Side-chain swaps in a minibinder against sarcosine oxidase subunit gamma

The surface that the binder covered on sarcosine oxidase subunit gamma, from Roseobacteraceae, had two main parts: the extended N-terminal segment of the chain, and a neighbouring patch of strands, loops and helix rich in acidic side chains. The binder was an 88-residue miniprotein. All structures were computed, as was every verdict on whether a swap helped, hurt or left binding alone; nothing was measured.

Target sequence: MHDLIALTALGGADPETCTIGSVTCSEVPDVALASVAARLGREGETHSALAALIGQKAPGIGQFSGQTLIAFWAGPEQWIVEAPFESHEGLAELVKDGTKDAASVSEQTDAWARFDLEGPDVQSVLELLCNLDCRNLATGGAARTSIHHLVCFLLRRSTDFFSIYAPRSSAQSLQHAIVTAMKSAL

Starting binder sequence: HHSDLLGRSFSAEVEAVEEEGNDLILRLSNGVTLRFRYPDDPSSVREQIAAKKWRANLLADGEVLLRNKEAKGRSYTFPDARLIEVRR

Co-folded model of the target and the binder:
């Protein structure tokens, strides 16, 4: 008898959480994701569509904005939109409907794994993980960075709260790198 | 061509699930059909899929994951099957 097996990106039955000292790293699987790339000459339309979707001005370079739907800057005229999966299973369809033919929209749910890091010493951990100077990333900032040769997105949610997105297939490698950095810094 | 879907990801609702011998066949809302080969009777998986509403996510590396609301952000895999065909 065969079965479907419910797993997180790390391959466990439940999301992983690790606390060392004052810093907690949590796997966050309840996320729907969609990418948006403005078509050439349609940048203004795309910005307007994103603003309508997220209820705020489209994010500037290196920033994110929104409430339930949050868009973060992923490159020139490129964004990723995130939302809770339970309420927005069809996020890419919603974003495509909103942007019409002004942007290229792609489904990104399950393509990425998200880890949230929080705690007073979290910046010491991040300094060991990536080349980006985290002290210069303001709250609301979003940056593409490299961690152990992985292309990741780093979002600063608040003073001591960051999210990291990595390719789903690299979730175990990223989590290992994070925990190793936590052990070293804390 | 199923090779044309590698390197892309998409999400679609599972509209139907069928068996052909030891193959499990998913028909998706975007017109894609997925064929999984099992070593023996896949009927318990077919029944499990038929009992709920699912979205299928095809990842850039060719892996297929299923989600439903009861999974609480986890994704379901097919550990005993091999995806042998992605047909548009």
């Amino acid at each position: 008898m065969h079965d479907l097996i419910a797993l997180t990106a790390l391959g466990g039955a439940d999301p992983e959480t690790c606390t060392i000292g004052s810093v907690t790293c949590s796997e966050v699987p309840d996320v729907a994701l969609a990418s948006v790339a403005a078509r050439l000459g349609r940048e203004g339309e795309t910005h307007s569509a994103l603003a309508a979707l997220i209820g705020q001005k489209a994010p500037g370079i290196g920033q994110f904005s929104g409430q339930t739907l949050i868009a973060f800057w992923a490159g020139p005229e490129q964004w990723i939109v995130e939302a809770p999966f339970e309420s927005h299973e069809g996020l890419a369809e919603l974003v495509k409907d909103g942007t019409k033919d002004a942007a290229s929209v792609s489904e990104q749910t399950d393509a990425w794994a998200r880890f949230d890091l929080e705690g007073p010493d979290v910046q010491s951990v991040l300094e060991l993980l990536c080349n980006l100077d985290c002290r210069n990333l303001a709250t609301g900032g979003a940056a593409r960075t490299s961690i152990h040769h992985l292309v990741c997105f780093l979002l600063r949610r608040s003073t001591d709260f960051f999210s990291i997105y990595a390719p789903r297939s690299s979730a175990q490698s990223l989590q290992h790198a994070i925990v190793t950095a936590m052990k070293s810094a804390l | 061509h199923h090779s044309d879907l590698l390197g892309r990801s998409f999400s679609a609702e599972v509209e139907a699930v069928e068996e052909e011998g030891n193959d499990l066949i998913l028909r998706l809302s975007n017109g894609v059909t997925l064929r999984f080969r099992y070593p023996d009777d896949p009927s318990s998986v077919r029944e499990q899929i038929a009992a709920k509403k699912w979205r299928a996510n095809l990842l850039a590396d060719g892996e297929v994951l299923l989600r439903n609301k009861e999974a609480k952000g986890r994704s379901y895999t097919f550990p005993d099957a091999r995806l042998i065909e992605v047909r548009r």

In the starting model, binder residues S75 to T77 paired as a strand with target I5 to L7, while the binder's V45, I49, W54, L66, Y76 and F78 gathered around target L4. At the acidic patch, binder R55 reached target E93, and binder N57, R67 and S75 converged on target D110. Each mutant was made from the best design so far, the incumbent, and compared with it.

The first mutant, R55V/G73K/S75M, scored below the starting design. Valine gave up the contact that R55 had with target E89 and its salt bridge to E93. Methionine kept the backbone pairing with target L7 but traded the serine's hydrogen bond to target D110 for simple contact with D110 and R168, and the new loop lysine found no steady partner. The lost polar bonds are a plausible cause, though the three swaps were not separated here.

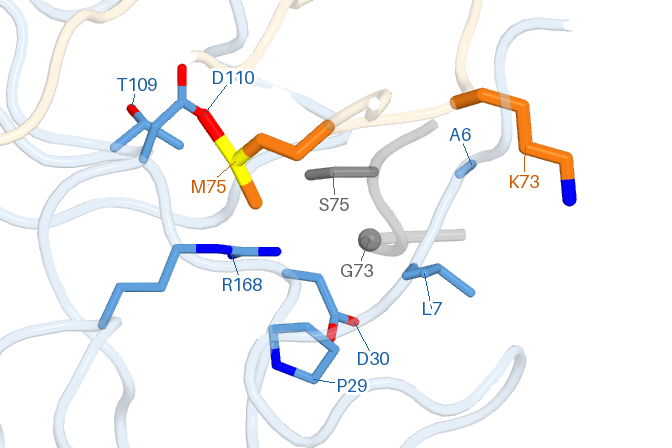
Binder swaps S75M and G73K near target L7, P29, D30, D110 and R168, with old side chains gray, new ones orange and target residues blue. Each close-up shows one of several predicted models, with close polar atoms joined by dashes; a bond that most other predictions lack is treated as absent in the text.

R74Q left predicted binding about where it was, and the starting design stayed. From the same binder loop, glutamine lay against target A6 and L7 and hydrogen-bonded to the A13 backbone, just as arginine had. The positive charge was apparently dispensable for that job.

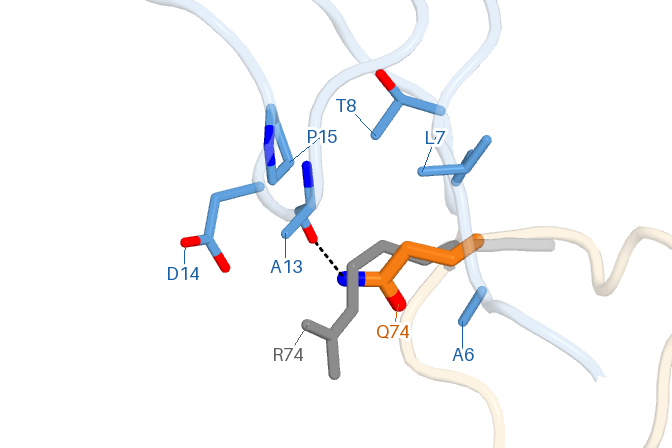
R74Q on the binder, with target A6, L7, T8 and A13.

L65E gave a predicted loss. The leucine, on a binder strand, had rested against target D110 and R168. Glutamate gave up that packing and brought a negative charge close to D110, and binder N57 also lost some contact with that aspartate. Repulsion between the carboxylates probably contributed, and no salt bridge to R168 formed to offset it.

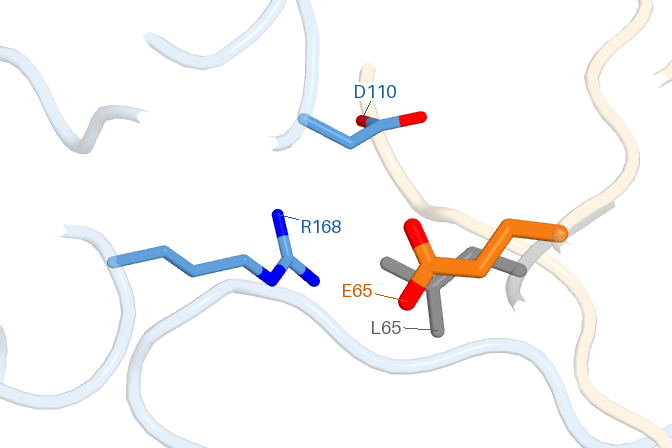
L65E on the binder, beside target D110 and R168.

R82E scored above the starting design and became the incumbent. Neither arginine nor glutamate at this strand position made steady contact with the target, and the only change noted elsewhere was reduced packing of binder N57 against target D110. The contacts do not explain the predicted gain.

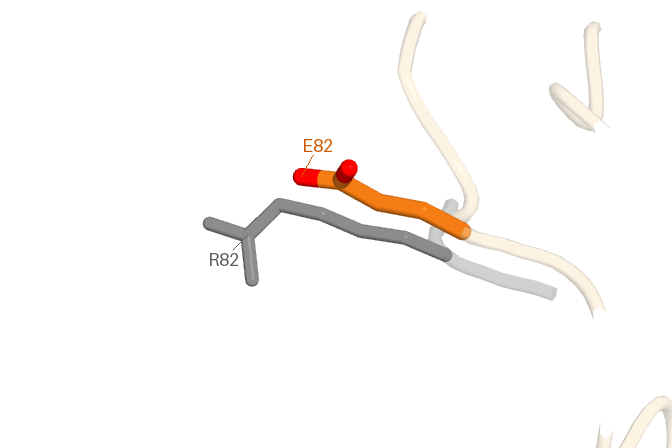
R82E on the binder, with no target residue near enough to be drawn.

Y76E, made with E82 now in place, was a poorer predicted binder. The tyrosine sat in the middle of the binder's pairing strand and spread over target L4, I5 and A6. Glutamate still touched L4 and A6 and added hydrogen bonds to the backbone of I5 and A6, but no longer lay against I5. This suggests that the broad face of the ring was worth more than the new polar bonds.

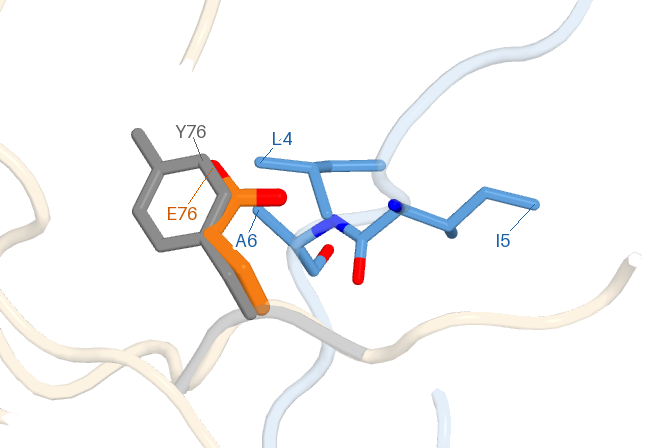
Y76E on the binder, alongside target L4, I5 and A6.

With V45Q came a large predicted loss. From the binder's helix, valine had fitted against target H2, D3 and L4, whereas glutamine offered only a hydrogen bond to the H2 backbone. Nearby binder residues shifted their contacts too: P39 came away from target H2, S44 bonded to D3 instead of H2, and Q48 lost a bond to D3. A longer, polar side chain seems to have disturbed the seating of the target's N-terminus.

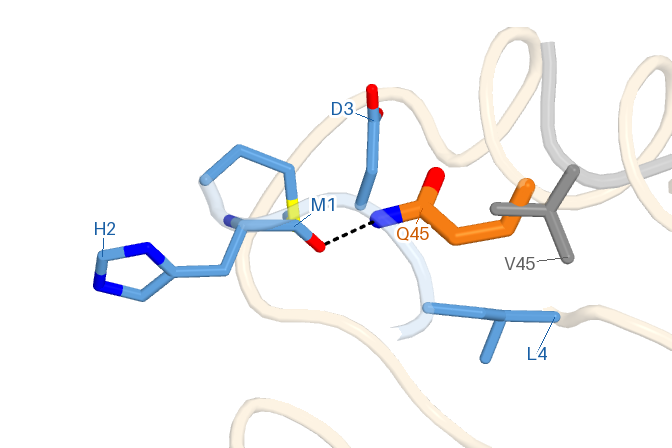
V45Q on the binder, with target M1, H2, D3 and L4.

The triple mutant R55E/L59R/T77I scored below the incumbent. E55 lost the arginine's hold on target E89 and E93, and R59 lost the leucine's contact with target D110. I77 kept the backbone pairing with target I5 and leaned on I5 and L7. The binder also shifted as a whole, gaining a salt bridge from its K52 to target E89 while its S9 and S11 let go of target E107. Placing an acid opposite acids is a likely culprit, but the blame cannot be apportioned.

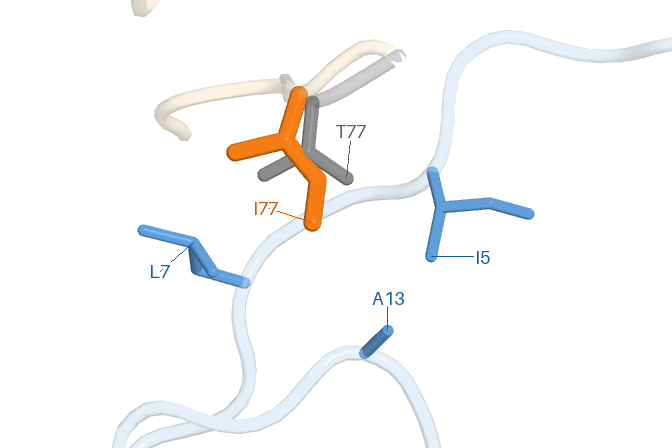
T77I near target I5, L7 and A13, with the old binder superimposed on the new pose.

F10V scored level with the incumbent and was not kept. The phenylalanine, on the binder's first strand, had only grazed target E107, and valine made no lasting contact. Elsewhere, binder L6 and G7 picked up contacts and binder R67 lost its bond to the backbone of target P29, with no evident net effect.

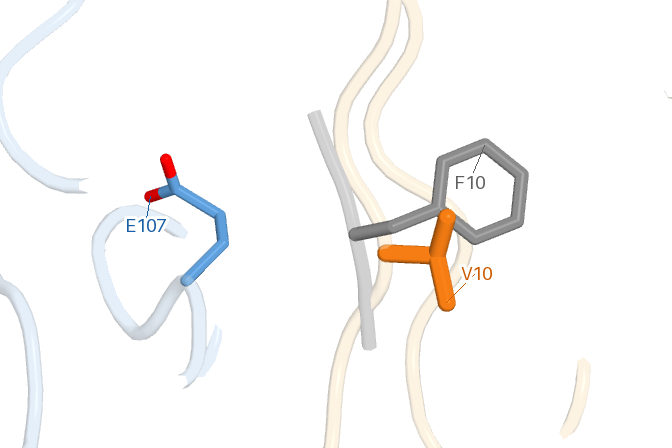
F10V on the binder, near target E107.

S11G/N57H/L65F brought a predicted gain, and all three swaps were carried forward. Histidine preserved the asparagine's hydrogen bond to target D110 and also reached target F85, E107 and T109. Phenylalanine covered target D110 and R168, as leucine had. Glycine gave up most of the serine's contact with target E107, which now formed a salt bridge with binder R55 while losing a backbone bond to binder S9. The histidine's wider contact is an attractive explanation, as is room made for R55, but no swap was tested alone.

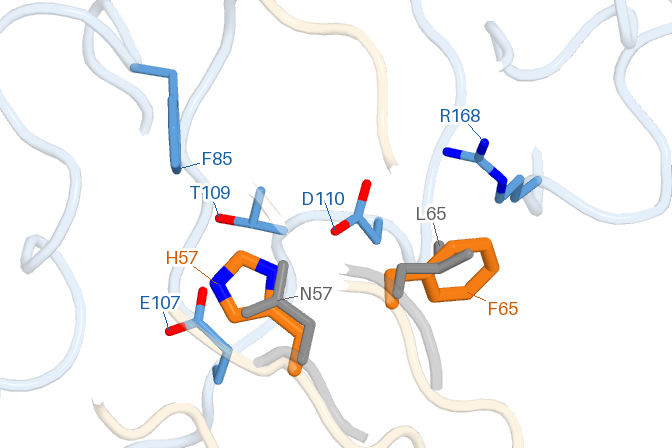
N57H and L65F on the binder, facing target F85, E107, T109, D110 and R168.

T77A made no appreciable difference to predicted binding, so the threonine stayed. In this incumbent, binder position 77 held target I5 through a main-chain hydrogen bond, which alanine made equally well. The side chain appeared to add little.

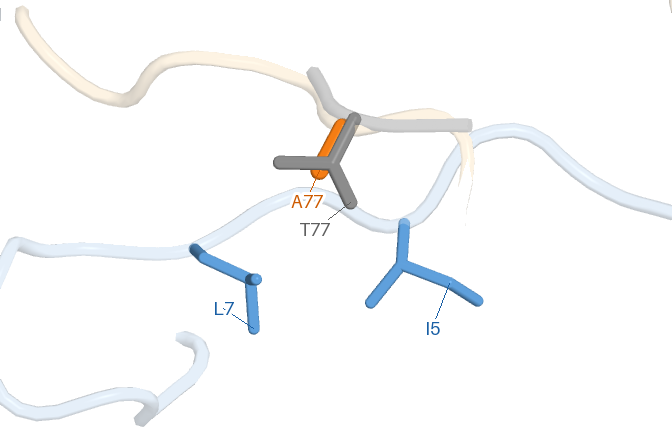
T77A on the binder, opposite target I5 and L7.

The G7P mutant was a better predicted binder and took over as incumbent. The glycine, in a loop ahead of the binder's first strand, had no steady partner, whereas the proline's backbone hydrogen-bonded to target Q108. On either side, binder L6 settled against target I80 and binder S9 paired main chain to main chain with target E107. Proline restricts backbone rotation, so it may have held the loop in a shape that suited this edge of the target.

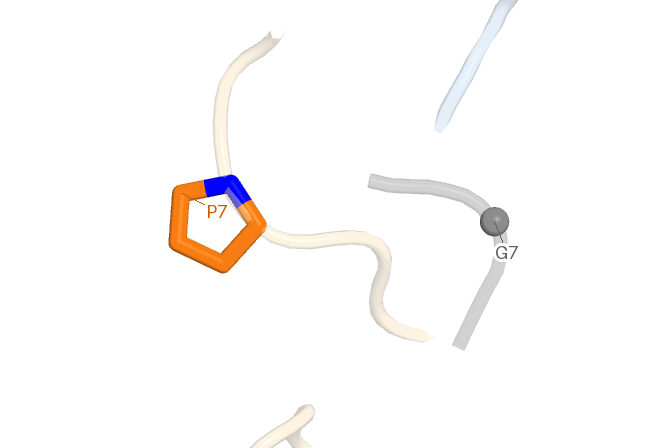
G7P, with the old binder superimposed on the new pose and no target residue close enough to be drawn.

H57R scored far below the incumbent. Arginine kept the contacts with target F85, E107 and T109, and even added a salt bridge to E107 and a hydrogen bond to the backbone of target E89. It still touched target D110, but the hydrogen bond that both asparagine and histidine had made there was gone. That bond, or the fit of a compact side chain, probably mattered more than complementary charge, although the contacts hardly account for the size of the drop.

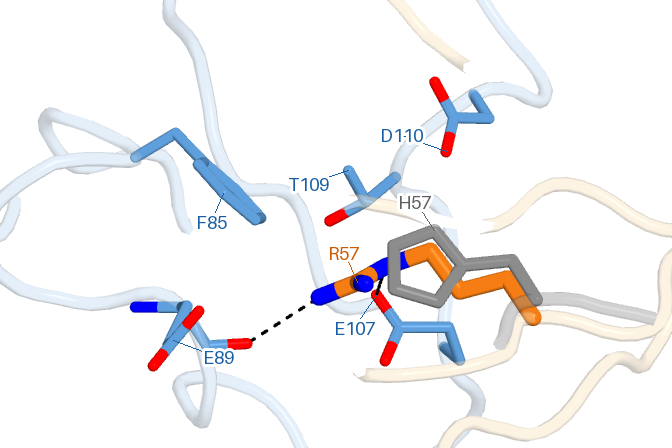
H57R on the binder, among target F85, E89, E107, T109 and D110.

For L59I/Y76F/F78K the result was a predicted loss. Each new side chain kept its predecessor's target partners: D110 and A111 for I59, L4 to A6 for F76, and L4 for K78. Farther off, binder S75 gained a bond to target R168, but binder R8 lost its bond to target S104 and binder S9 its pairing with target E107. Lysine may be a poor replacement for a ring beside the hydrophobic L4, but the local contacts do not single out any swap.

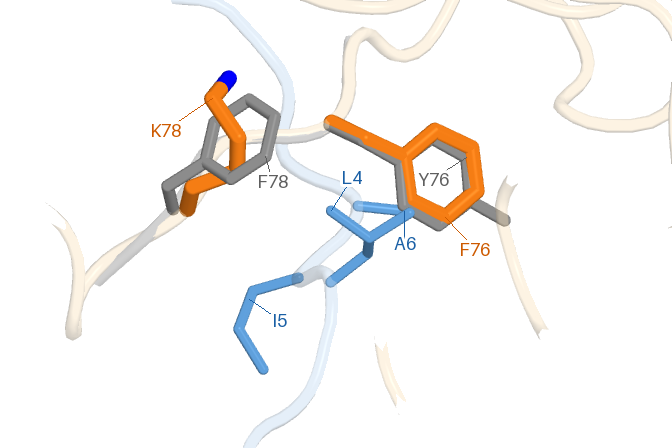
Y76F and F78K on the binder, next to target L4, I5 and A6.

R8L made a poorer predicted binder than the incumbent. The arginine, next to the proline in the binder's loop, had hydrogen-bonded to target S104. Leucine has no side-chain donor and merely brushed target S106, so the missing bond is the simplest reading.

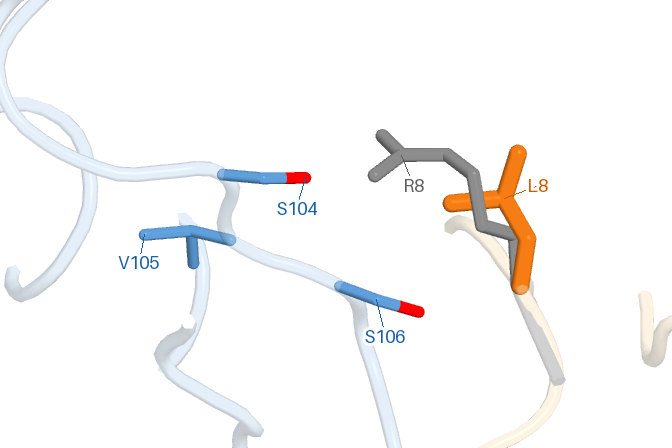
R8L on the binder, by target S104, V105 and S106.

R55A scored below the incumbent. The arginine had lain along target E89, bonded to its backbone and formed salt bridges with target E93 and E107. Alanine reached none of them, and binder S9 exchanged its main-chain pairing with E107 for a different hydrogen bond. This single swap supports the idea that losing R55 also hurt the triple mutants that put valine or glutamate there.

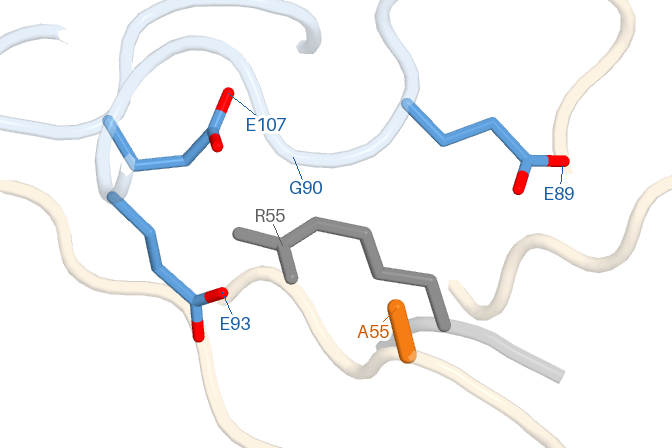
R55A on the binder, across from target E89, G90, E93 and E107.

The best design overall was therefore G7P/S11G/N57H/L65F/R82E. It was a far better predicted binder than the start, and its interface was modelled with confidence.

Final binder sequence: HHSDLLPRSFGAEVEAVEEEGNDLILRLSNGVTLRFRYPDDPSSVREQIAAKKWRAHLLADGEVFLRNKEAKGRSYTFPDAELIEVRR

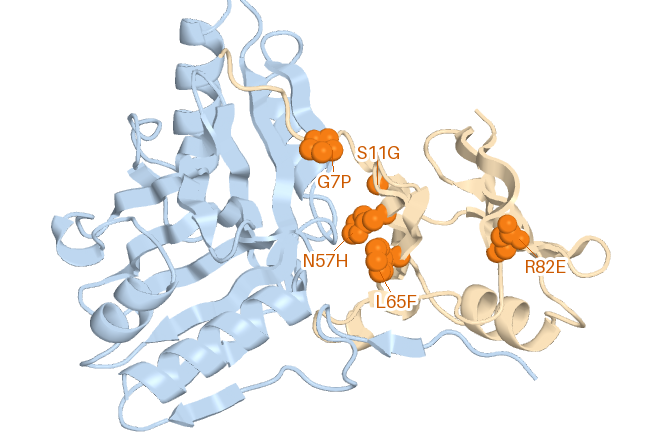
The whole final complex, with the target pale blue, the binder pale orange and the side chains that differ from the start as orange spheres.

Along the target's N-terminal segment, the predictions favored backbone pairing supported by nonpolar side chains. That meant a compact hydrophobic residue at binder position 45, an aromatic ring at 76, and a hydrophobic surround for target L4. Positions 74 and 77 were more forgiving, accepting glutamine and alanine, respectively, with their hydrogen bonds intact.

At the acidic patch, the predictions favored arginine at binder position 55 to bridge target E93 and E107, a compact hydrogen-bonding partner for target D110 at 57, and a hydrophobic residue at 65. Histidine and phenylalanine filled the latter two roles in the best design, together with glycine at 11. In the nearby binder loop they favored proline at 7 and arginine at 8, and they preferred glutamate at 82 for no visible reason. The swaps to avoid were an acid at 65 or 76, a longer polar side chain at 45, removal of R8 or R55, and arginine at 57, where an extra salt bridge to this acidic surface still came with a large predicted loss.